Our target is a TFIIB-type zinc ribbon-containing protein from the Bacteroidota/Chlorobiota group, possibly just one of its domains.

Target sequence: MNECKTERNDPYTNNKGTMKRFKDKGELLSHFYDYRIVACPKCSKPVDLQDLKVTCIHCGFNKEFKPVDSWYSLHPITVEIEDFLKISCCGHTLWAMNLEHLDFLERYVESDLRERAPNINKSLASRLPKWIKSKKNRSEILKGISRLRLRLNENNYKSKNTPS

We start from a 79-residue minibinder: MPGNKIINIGGPDGDEVHIKVITPEDDLEIFREIARETAEKVFSEYPEVEEVAVYVTTEDKSKSKEFFFDRDRLEEEVQ

The two are predicted to dock like this:
């Protein structure tokens, strides 16, 4: 039994480019919570929501949102802020929080081999809906991802200091 | 739960909700209780929500854990 040997020199680890491998390392959606790319509530251009704050470089909109500071005040937060990275795809909504999340989805969808780590049934990859996991939808999903990247570029999105 | 700060992260279509809770607690078993109570409130207030993910963390992020809840199979999705 030597098959964590896929870690050493597995020919599927992108060294030739024709066989792409996705290895589920247990990433959770929360790994991408550093920032969200949202539509500015005033001008609809893409901007970062980070630390509950939006400062739109396009129109000057500036807002700091407040967390609910007790569970007794957990109200429906009709956050009038929509995610920017969402698009109709395969009869569903393809969505990402930010560029890192979008990159994760792209890596998953474009891969030819998808390894599931043992005991990782709650990872983001393992919980993806079946329509995203279905390889028959790969081309349409990758086109959706490309359109989302194009929308960012066409709308002059500038990634700020959003290191993790 | 006093002192917790609850942040609704949102979701793609409103049937999946993501919540971040920053807590002064530092006991991971208490994190599970916080997450369950949070998810139950979301399911109670938002009938259209089918899944809730609750990320519970200390402010300095030294301890954190994410919990998943499904409305129709709530007990299976706890952690």
């Amino acid at each position: 039994m030597n098959e964590c040997k896929t870690e050493r020199n597995d020919p599927y680890t992108n060294n030739k480019g024709t066989m792409k491998r996705f290895k589920d390392k247990g990433e959770l959606l929360s790994h991408f919570y550093d920032y969200r790319i949202v539509a500015c509530p005033k001008c609809s251009k893409p901007v970062d929501l980070q630390d509950l704050k939006v400062t739109c470089i396009h129109c000057g909109f500036n807002k700091e949102f407040k967390p609910v500071d007790s569970w007794y005040s957990l109200h429906p937060i009709t956050v009038e802020i929509e995610d920017f990275l969402k698009i109709s795809c395969c009869g569903h909504t393809l969505w990402a929080m930010n560029l890192e999340h979008l990159d994760f989805l792209e890596r998953y969808v474009e891969s030819d081999l998808r390894e599931r780590a043992p005991n990782i049934n709650k990872s983001l990859a393992s919980r993806l809906p079946k329509w995203i996991k279905s390889k028959k939808n790969r081309s349409e999903i990758l086109k959706g991802i490309s359109r989302l990247r194009l929308r960012l570029n066409e709308n002059n999105y500038k990634s700020k200091n959003t290191p993790s | 739960m006093p002192g917790n700060k609850i942040i609704n992260i949102g979701g793609p279509d409103g049937d999946e909700v993501h919540i971040k809770v920053i807590t002064p607690e530092d006991d991971l078993e208490i994190f599970r209780e916080i997450a369950r109570e949070t998810a139950e409130k979301v399911f109670s207030e938002y009938p259209e929500v089918e899944e809730v993910a609750v990320y519970v963390t200390t402010e300095d992020k030294s301890k954190s854990k994410e919990f998943f809840f499904d409305r129709d199979r709530l007990e299976e999705e706890v952690q």

The site includes a target loop carrying P67, V68 and W71, which meets the binder's first strand. The binder's other strands reach target L28, L29, S30, Y33 and R127.

Every structure and outcome here is a computed prediction, unchecked by experiment. Substitutions are always in the binder, and the residues they contact belong to the target. We compare each variant with the parent, the best design so far.

## Variant 1

We begin with F68→R, on the fourth strand, where phenylalanine lies against target K122 and R127. Predicted affinity is lower, and we keep the starting design. The complex cannot be placed reliably, but adding positive charge beside two basic residues is plausibly repulsive.

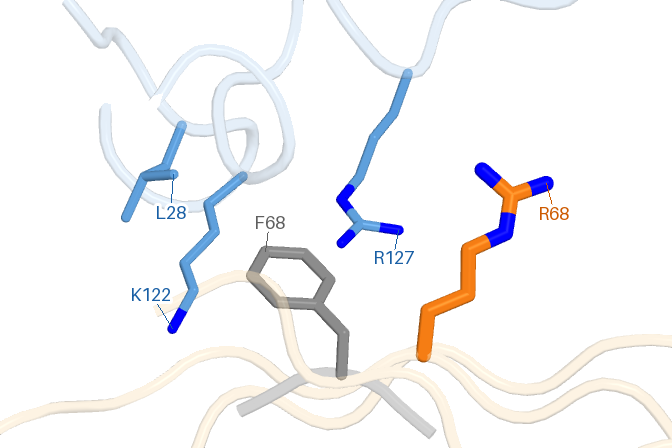
F68→R beside target L28, K122 and R127, with the old side chain gray, the new one orange and target residues blue. The close-ups each come from a single predicted structure, whose polar contacts are dashed; a bond that most other predictions lack is treated as absent in the text.

## Variant 2

Next come I7→R, D13→E and E51→D. I7 touches target L52, D13 hydrogen-bonds to T93, and E51 forms a salt bridge with R127. This is a poorer predicted binder, and the parent stays. Its placement is uncertain, though charge at a hydrophobic contact or a shortened salt-bridge partner could be costly.

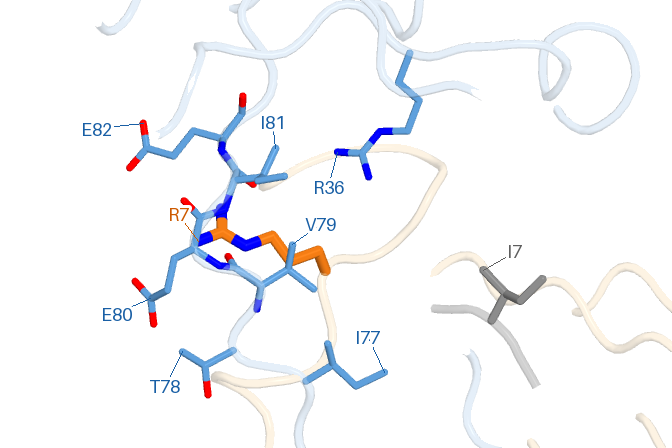
I7→R, overlaid on the parent's pose, near target R36, I77 and T78.

## Variant 3

I7→K, E51→L and F68→H revisit the contacts with target L52, K122 and R127. The variant underperforms in silico and is dropped. Again, no trustworthy arrangement emerges. Both variants with a basic residue at position 7 lose, although neither isolates it.

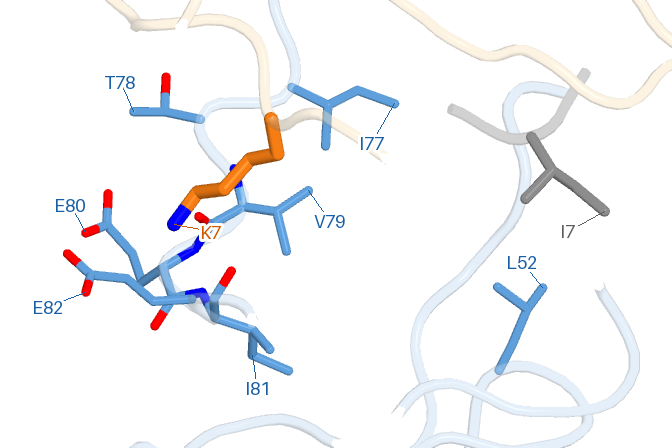
I7→K, overlaid on the parent's pose, near target L52, I77 and V79.

## Variant 4

Now take V42→L, E45→R and Y55→H. In the first helix, V42 grazes target L74 and E45 has no stable partner, while Y55, on the third strand, meets S30 and Y33. The set is predicted to be neutral, so the parent stands. L42 loses its contact, R45 brushes Y72, L74 and H75, and H55 keeps both partners, suggesting that a smaller ring can serve there.

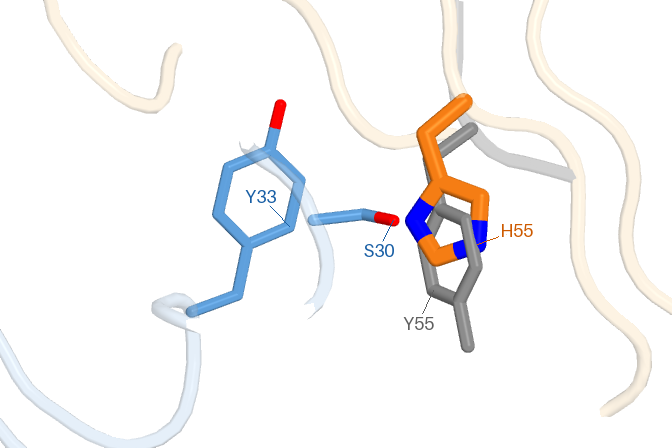
Y55→H beside target S30 and Y33.

## Variant 5

Here we combine H18→N, E37→R and T38→L. H18, on the second strand, touches target L29, while the two helix residues make no lasting contact. We get a predicted gain, and this becomes the parent. N18 retains L29, R37 skims W71, L38 settles against W71, and binder N8 picks up P76. Leucine against an indole ring is an attractive explanation, but the credit belongs to the set.

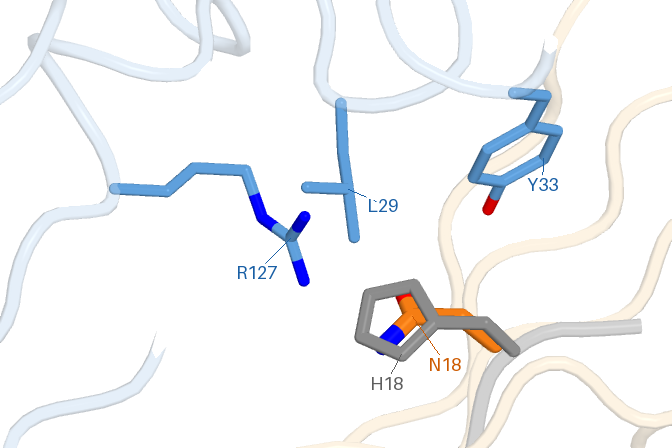
H18→N among target L29, Y33 and R127.

## Variant 6

Consider I9→F with D13→G. I9 contacts target Y33 and M97 and hydrogen-bonds through its backbone to R36, while D13 now only grazes T93. Predicted affinity is about unchanged, and neither substitution is kept. F9 lies against Y33 and R36, and G13 has no regular partner. The ring may simply trade one set of contacts for another.

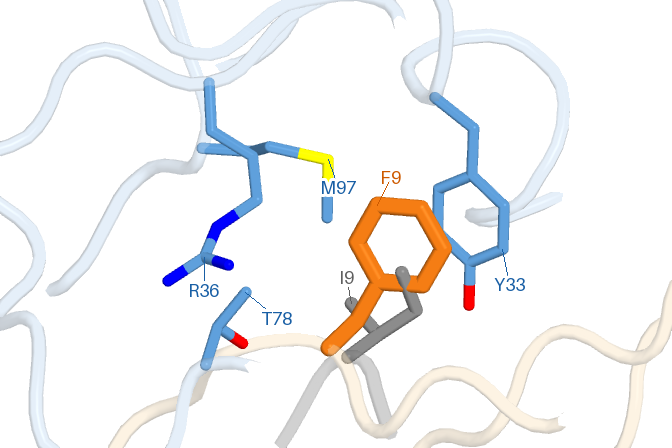
I9→F among target Y33, R36, T78 and M97.

## Variant 7

M1→L, N8→L and N18→L put leucine at residues touching target W71, P76 and L29, respectively. The combination is predicted to be deleterious and is set aside. Each leucine keeps its partner, but binder I9 loses its backbone hydrogen bond to R36. Perhaps the added hydrophobicity brings too little to offset that.

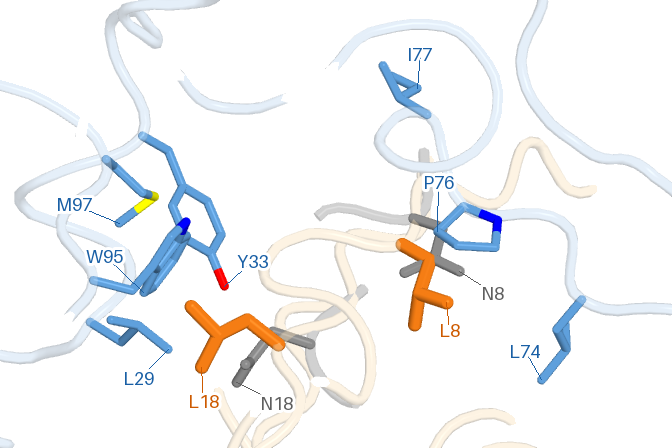
N8→L and N18→L with target L29, Y33, L74 and P76.

## Variant 8

N8→L, I9→F and G10→L rewrite a stretch of the first strand. N8 touches target P76, I9 meets Y33, R36 and M97, and G10 has no consistent contact. This variant outperforms in silico and takes over as parent.

L8 contacts L74 and P76 and forms a backbone-to-backbone hydrogen bond with I77. F9 meets R36, I77 and T78, while L10 touches P76 and bonds through its backbone to T78. Binder Y46 also engages L74 and P76, and D13 regains its bond to T93, though E16 loses a salt bridge with R127.

The strand seems to pair more fully with the target, with hydrophobic side chains sheltering the backbone bonds. N8→L and I9→F brought no gain in their earlier combinations, so either G10→L or the grouping may matter.

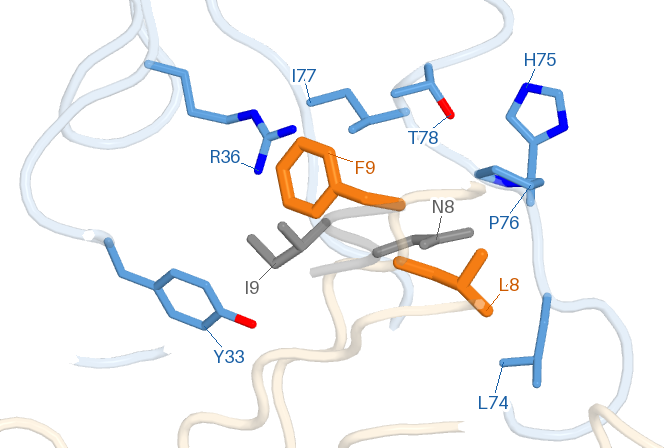
N8→L and I9→F with target R36, L74, P76, I77 and T78.

## Variant 9

We turn to L38→M and V78→W. L38 now rests against target L74, and V78, on the fifth strand, against L28 and K122. The result is a predicted loss, leaving the parent in place. M38 touches W71 instead, and W78 holds no contact, possibly because tryptophan is too bulky for the valine's space.

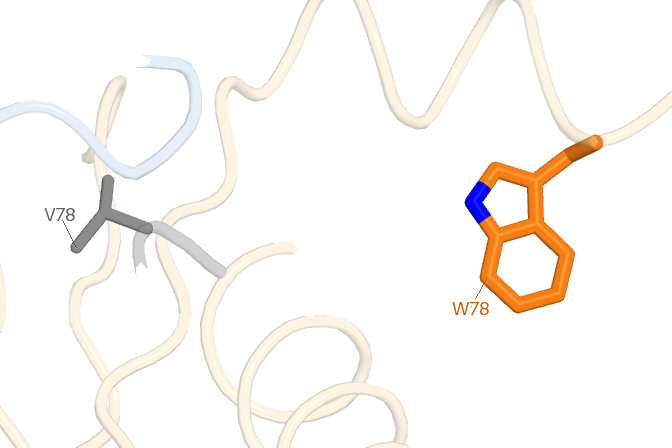
V78→W, with the parent overlaid on the new pose and no target residue close enough to draw.

## Variant 10

M1→L comes alone, at the terminal residue touching target W71. It is predicted to be neutral and is not adopted. Leucine keeps the contact, so either hydrophobic side chain appears adequate.

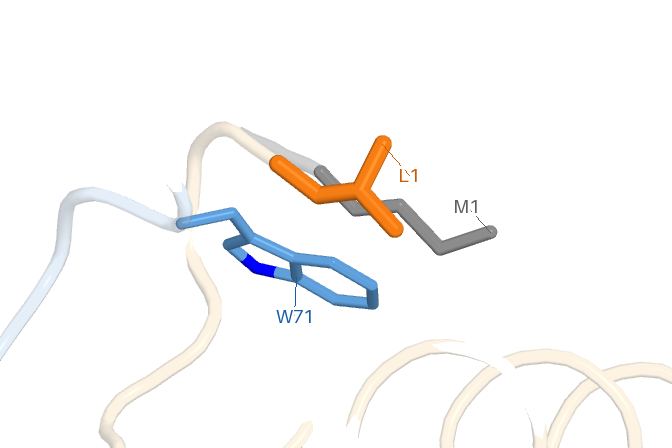
M1→L beside target W71.

## Variant 11

D13→G is paired with A53→N. The loop residue D13 hydrogen-bonds to target T93, while A53, on the third strand, has no settled partner. Predicted affinity is higher, and we carry both forward.

G13 and N53 only brush T93 and L29, respectively. Elsewhere, binder F9 gains L49, and P12 exchanges T93 for D83 and K86, while the E51 salt bridge to R127 and the F68 contact with K122 disappear. Glycine may let this parent's loop resettle, although its effect is not isolated.

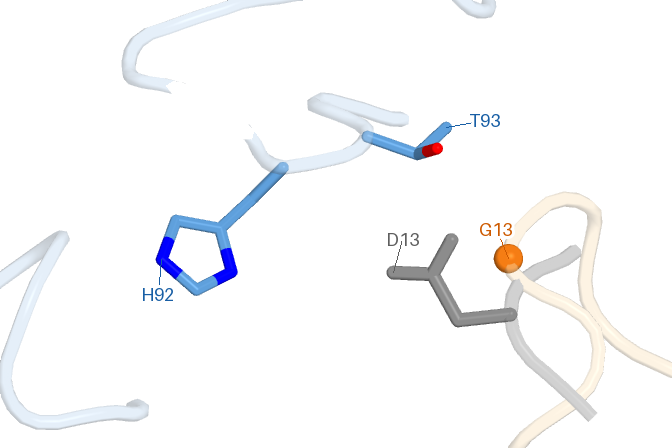
D13→G near target H92 and T93.

## Variant 12

M1→L, N18→L and F68→Y alter the contacts with target W71, L29 and R127. This is a poorer predicted binder, so we retain the parent. All three contacts persist, leaving the loss unexplained. N18→L has appeared in two losing variants, which makes it a suspect without proving the case.

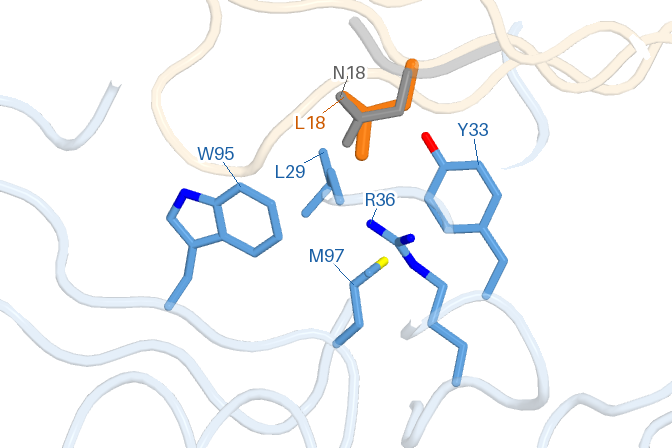
N18→L among target L29, Y33, R36 and W95.

## Variant 13

Now we have I6→R, I7→P and P12→I. I6 pairs its backbone with target V68, I7 touches L52, P67 and I77, and P12 meets D83, K86 and W95. The predicted loss is large, and the variant is discarded.

The binder shifts. R6 touches P67, V68 and D69 without the backbone bond, P7 keeps only L52, and I12 moves to T78. Binder L8 also loses P76 and its bond to I77. Proline lacks an amide hydrogen and fits strands poorly, so it may disrupt the pairing, though the other substitutions could contribute.

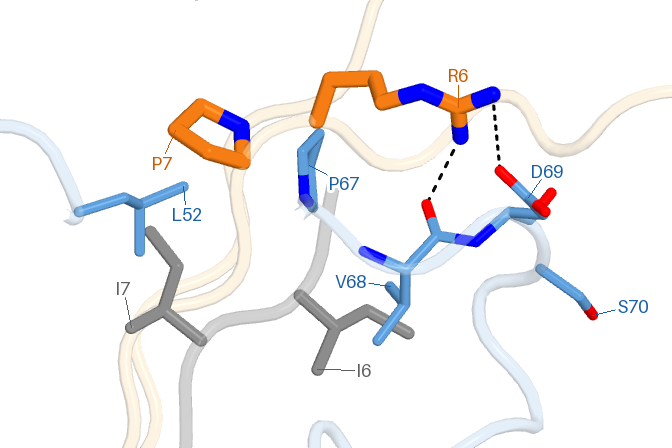
I6→R and I7→P near target L52, P67, V68 and D69, with the parent overlaid on the new pose.

## Variant 14

E48→K reverses the charge of a loop residue with no sustained target contact. Predicted affinity stays about level, and the parent remains. Binder F68 regains K122, but K48 itself finds no partner, which probably explains the indifference.

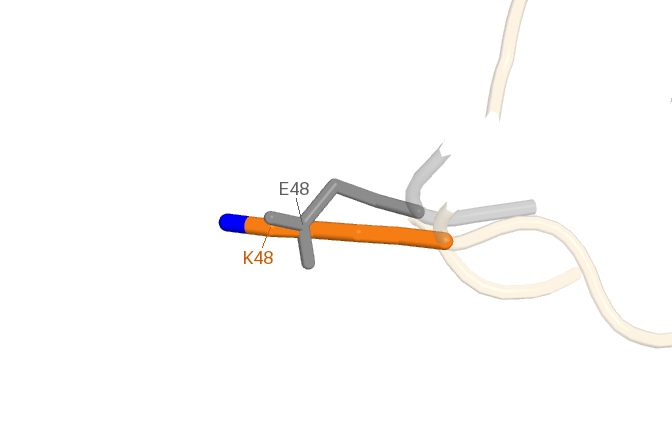
E48→K, with no target residue close enough to draw.

## Variant 15

Take L8→G, E16→Q and L38→M. L8 touches target L74 and P76 and pairs with I77, E16 grazes L29 and W95, and L38 meets W71 and L74. The variant underperforms in silico and is not kept.

G8 bonds to the backbone of V79 instead, Q16 only brushes W95, and M38 loses contact. Binder M1 also loses W71, and F9 loses L49 and I77. Removing the leucines plausibly loosens the hydrophobic patch and lets the strand slip.

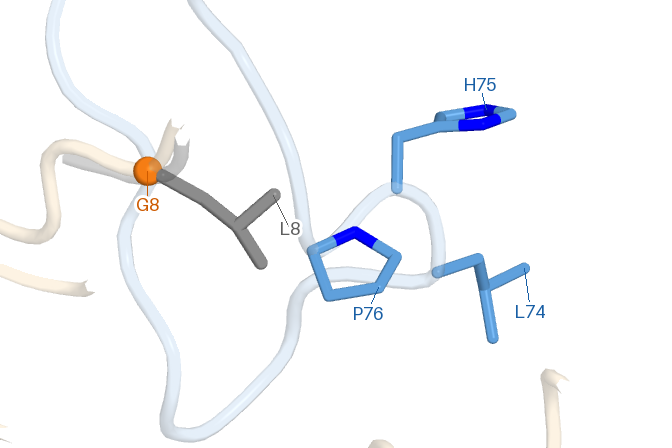
L8→G beside target L74, H75 and P76.

## Variant 16

G11→A adds a methyl group to a loop residue with no steady partner. It is predicted to be beneficial, and we keep it. A11 now lies against target W95, and here the credit goes to a single substitution. The methyl probably covers part of the ring and may also steady the loop.

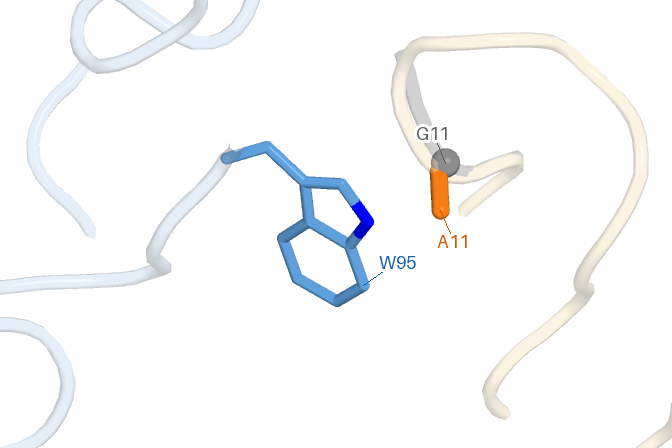
G11→A beside target W95.

## What this target wants

Variant 16 is the overall best, a far better predicted binder than the start, with a confidently modelled interface.

Its sequence: MPGNKIILFLAPGGDEVNIKVITPEDDLEIFREIARRLAEKVFSEYPEVEEVNVYVTTEDKSKSKEFFFDRDRLEEEVQ

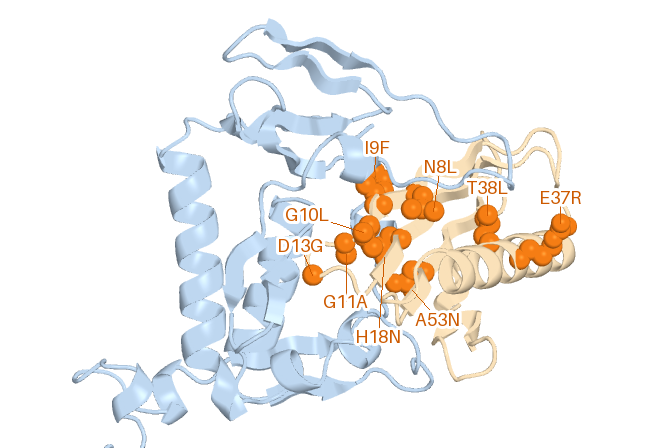
The final complex, with the target pale blue, the binder pale orange and side chains that differ from the start as orange spheres.

The predictions favor a hydrophobic first strand, running from binder I6 to L10, with backbone bonds to target V68, I77 and T78. Leucines at 8 and 10 cover target P76, and an aromatic residue at 9 reaches R36 and L49. Just beyond, a small alanine at 11 and proline at 12 meet target W95, while leucine at helix position 38 covers W71 and L74.

Across the sheet, the favored design sets a ring at 55 against target Y33, phenylalanine at 68 against R127, and a compact valine at 78 against L28. Binder E66 hydrogen-bonds to S30, and the acidic D70 and E76 pair with R127.

The predictions argue against arginine at binder position 68. More tentatively, since these changes came in groups, they disfavor proline, glycine or positive charge within positions 6 to 8, leucine at 18, methionine at 38 and tryptophan at 78.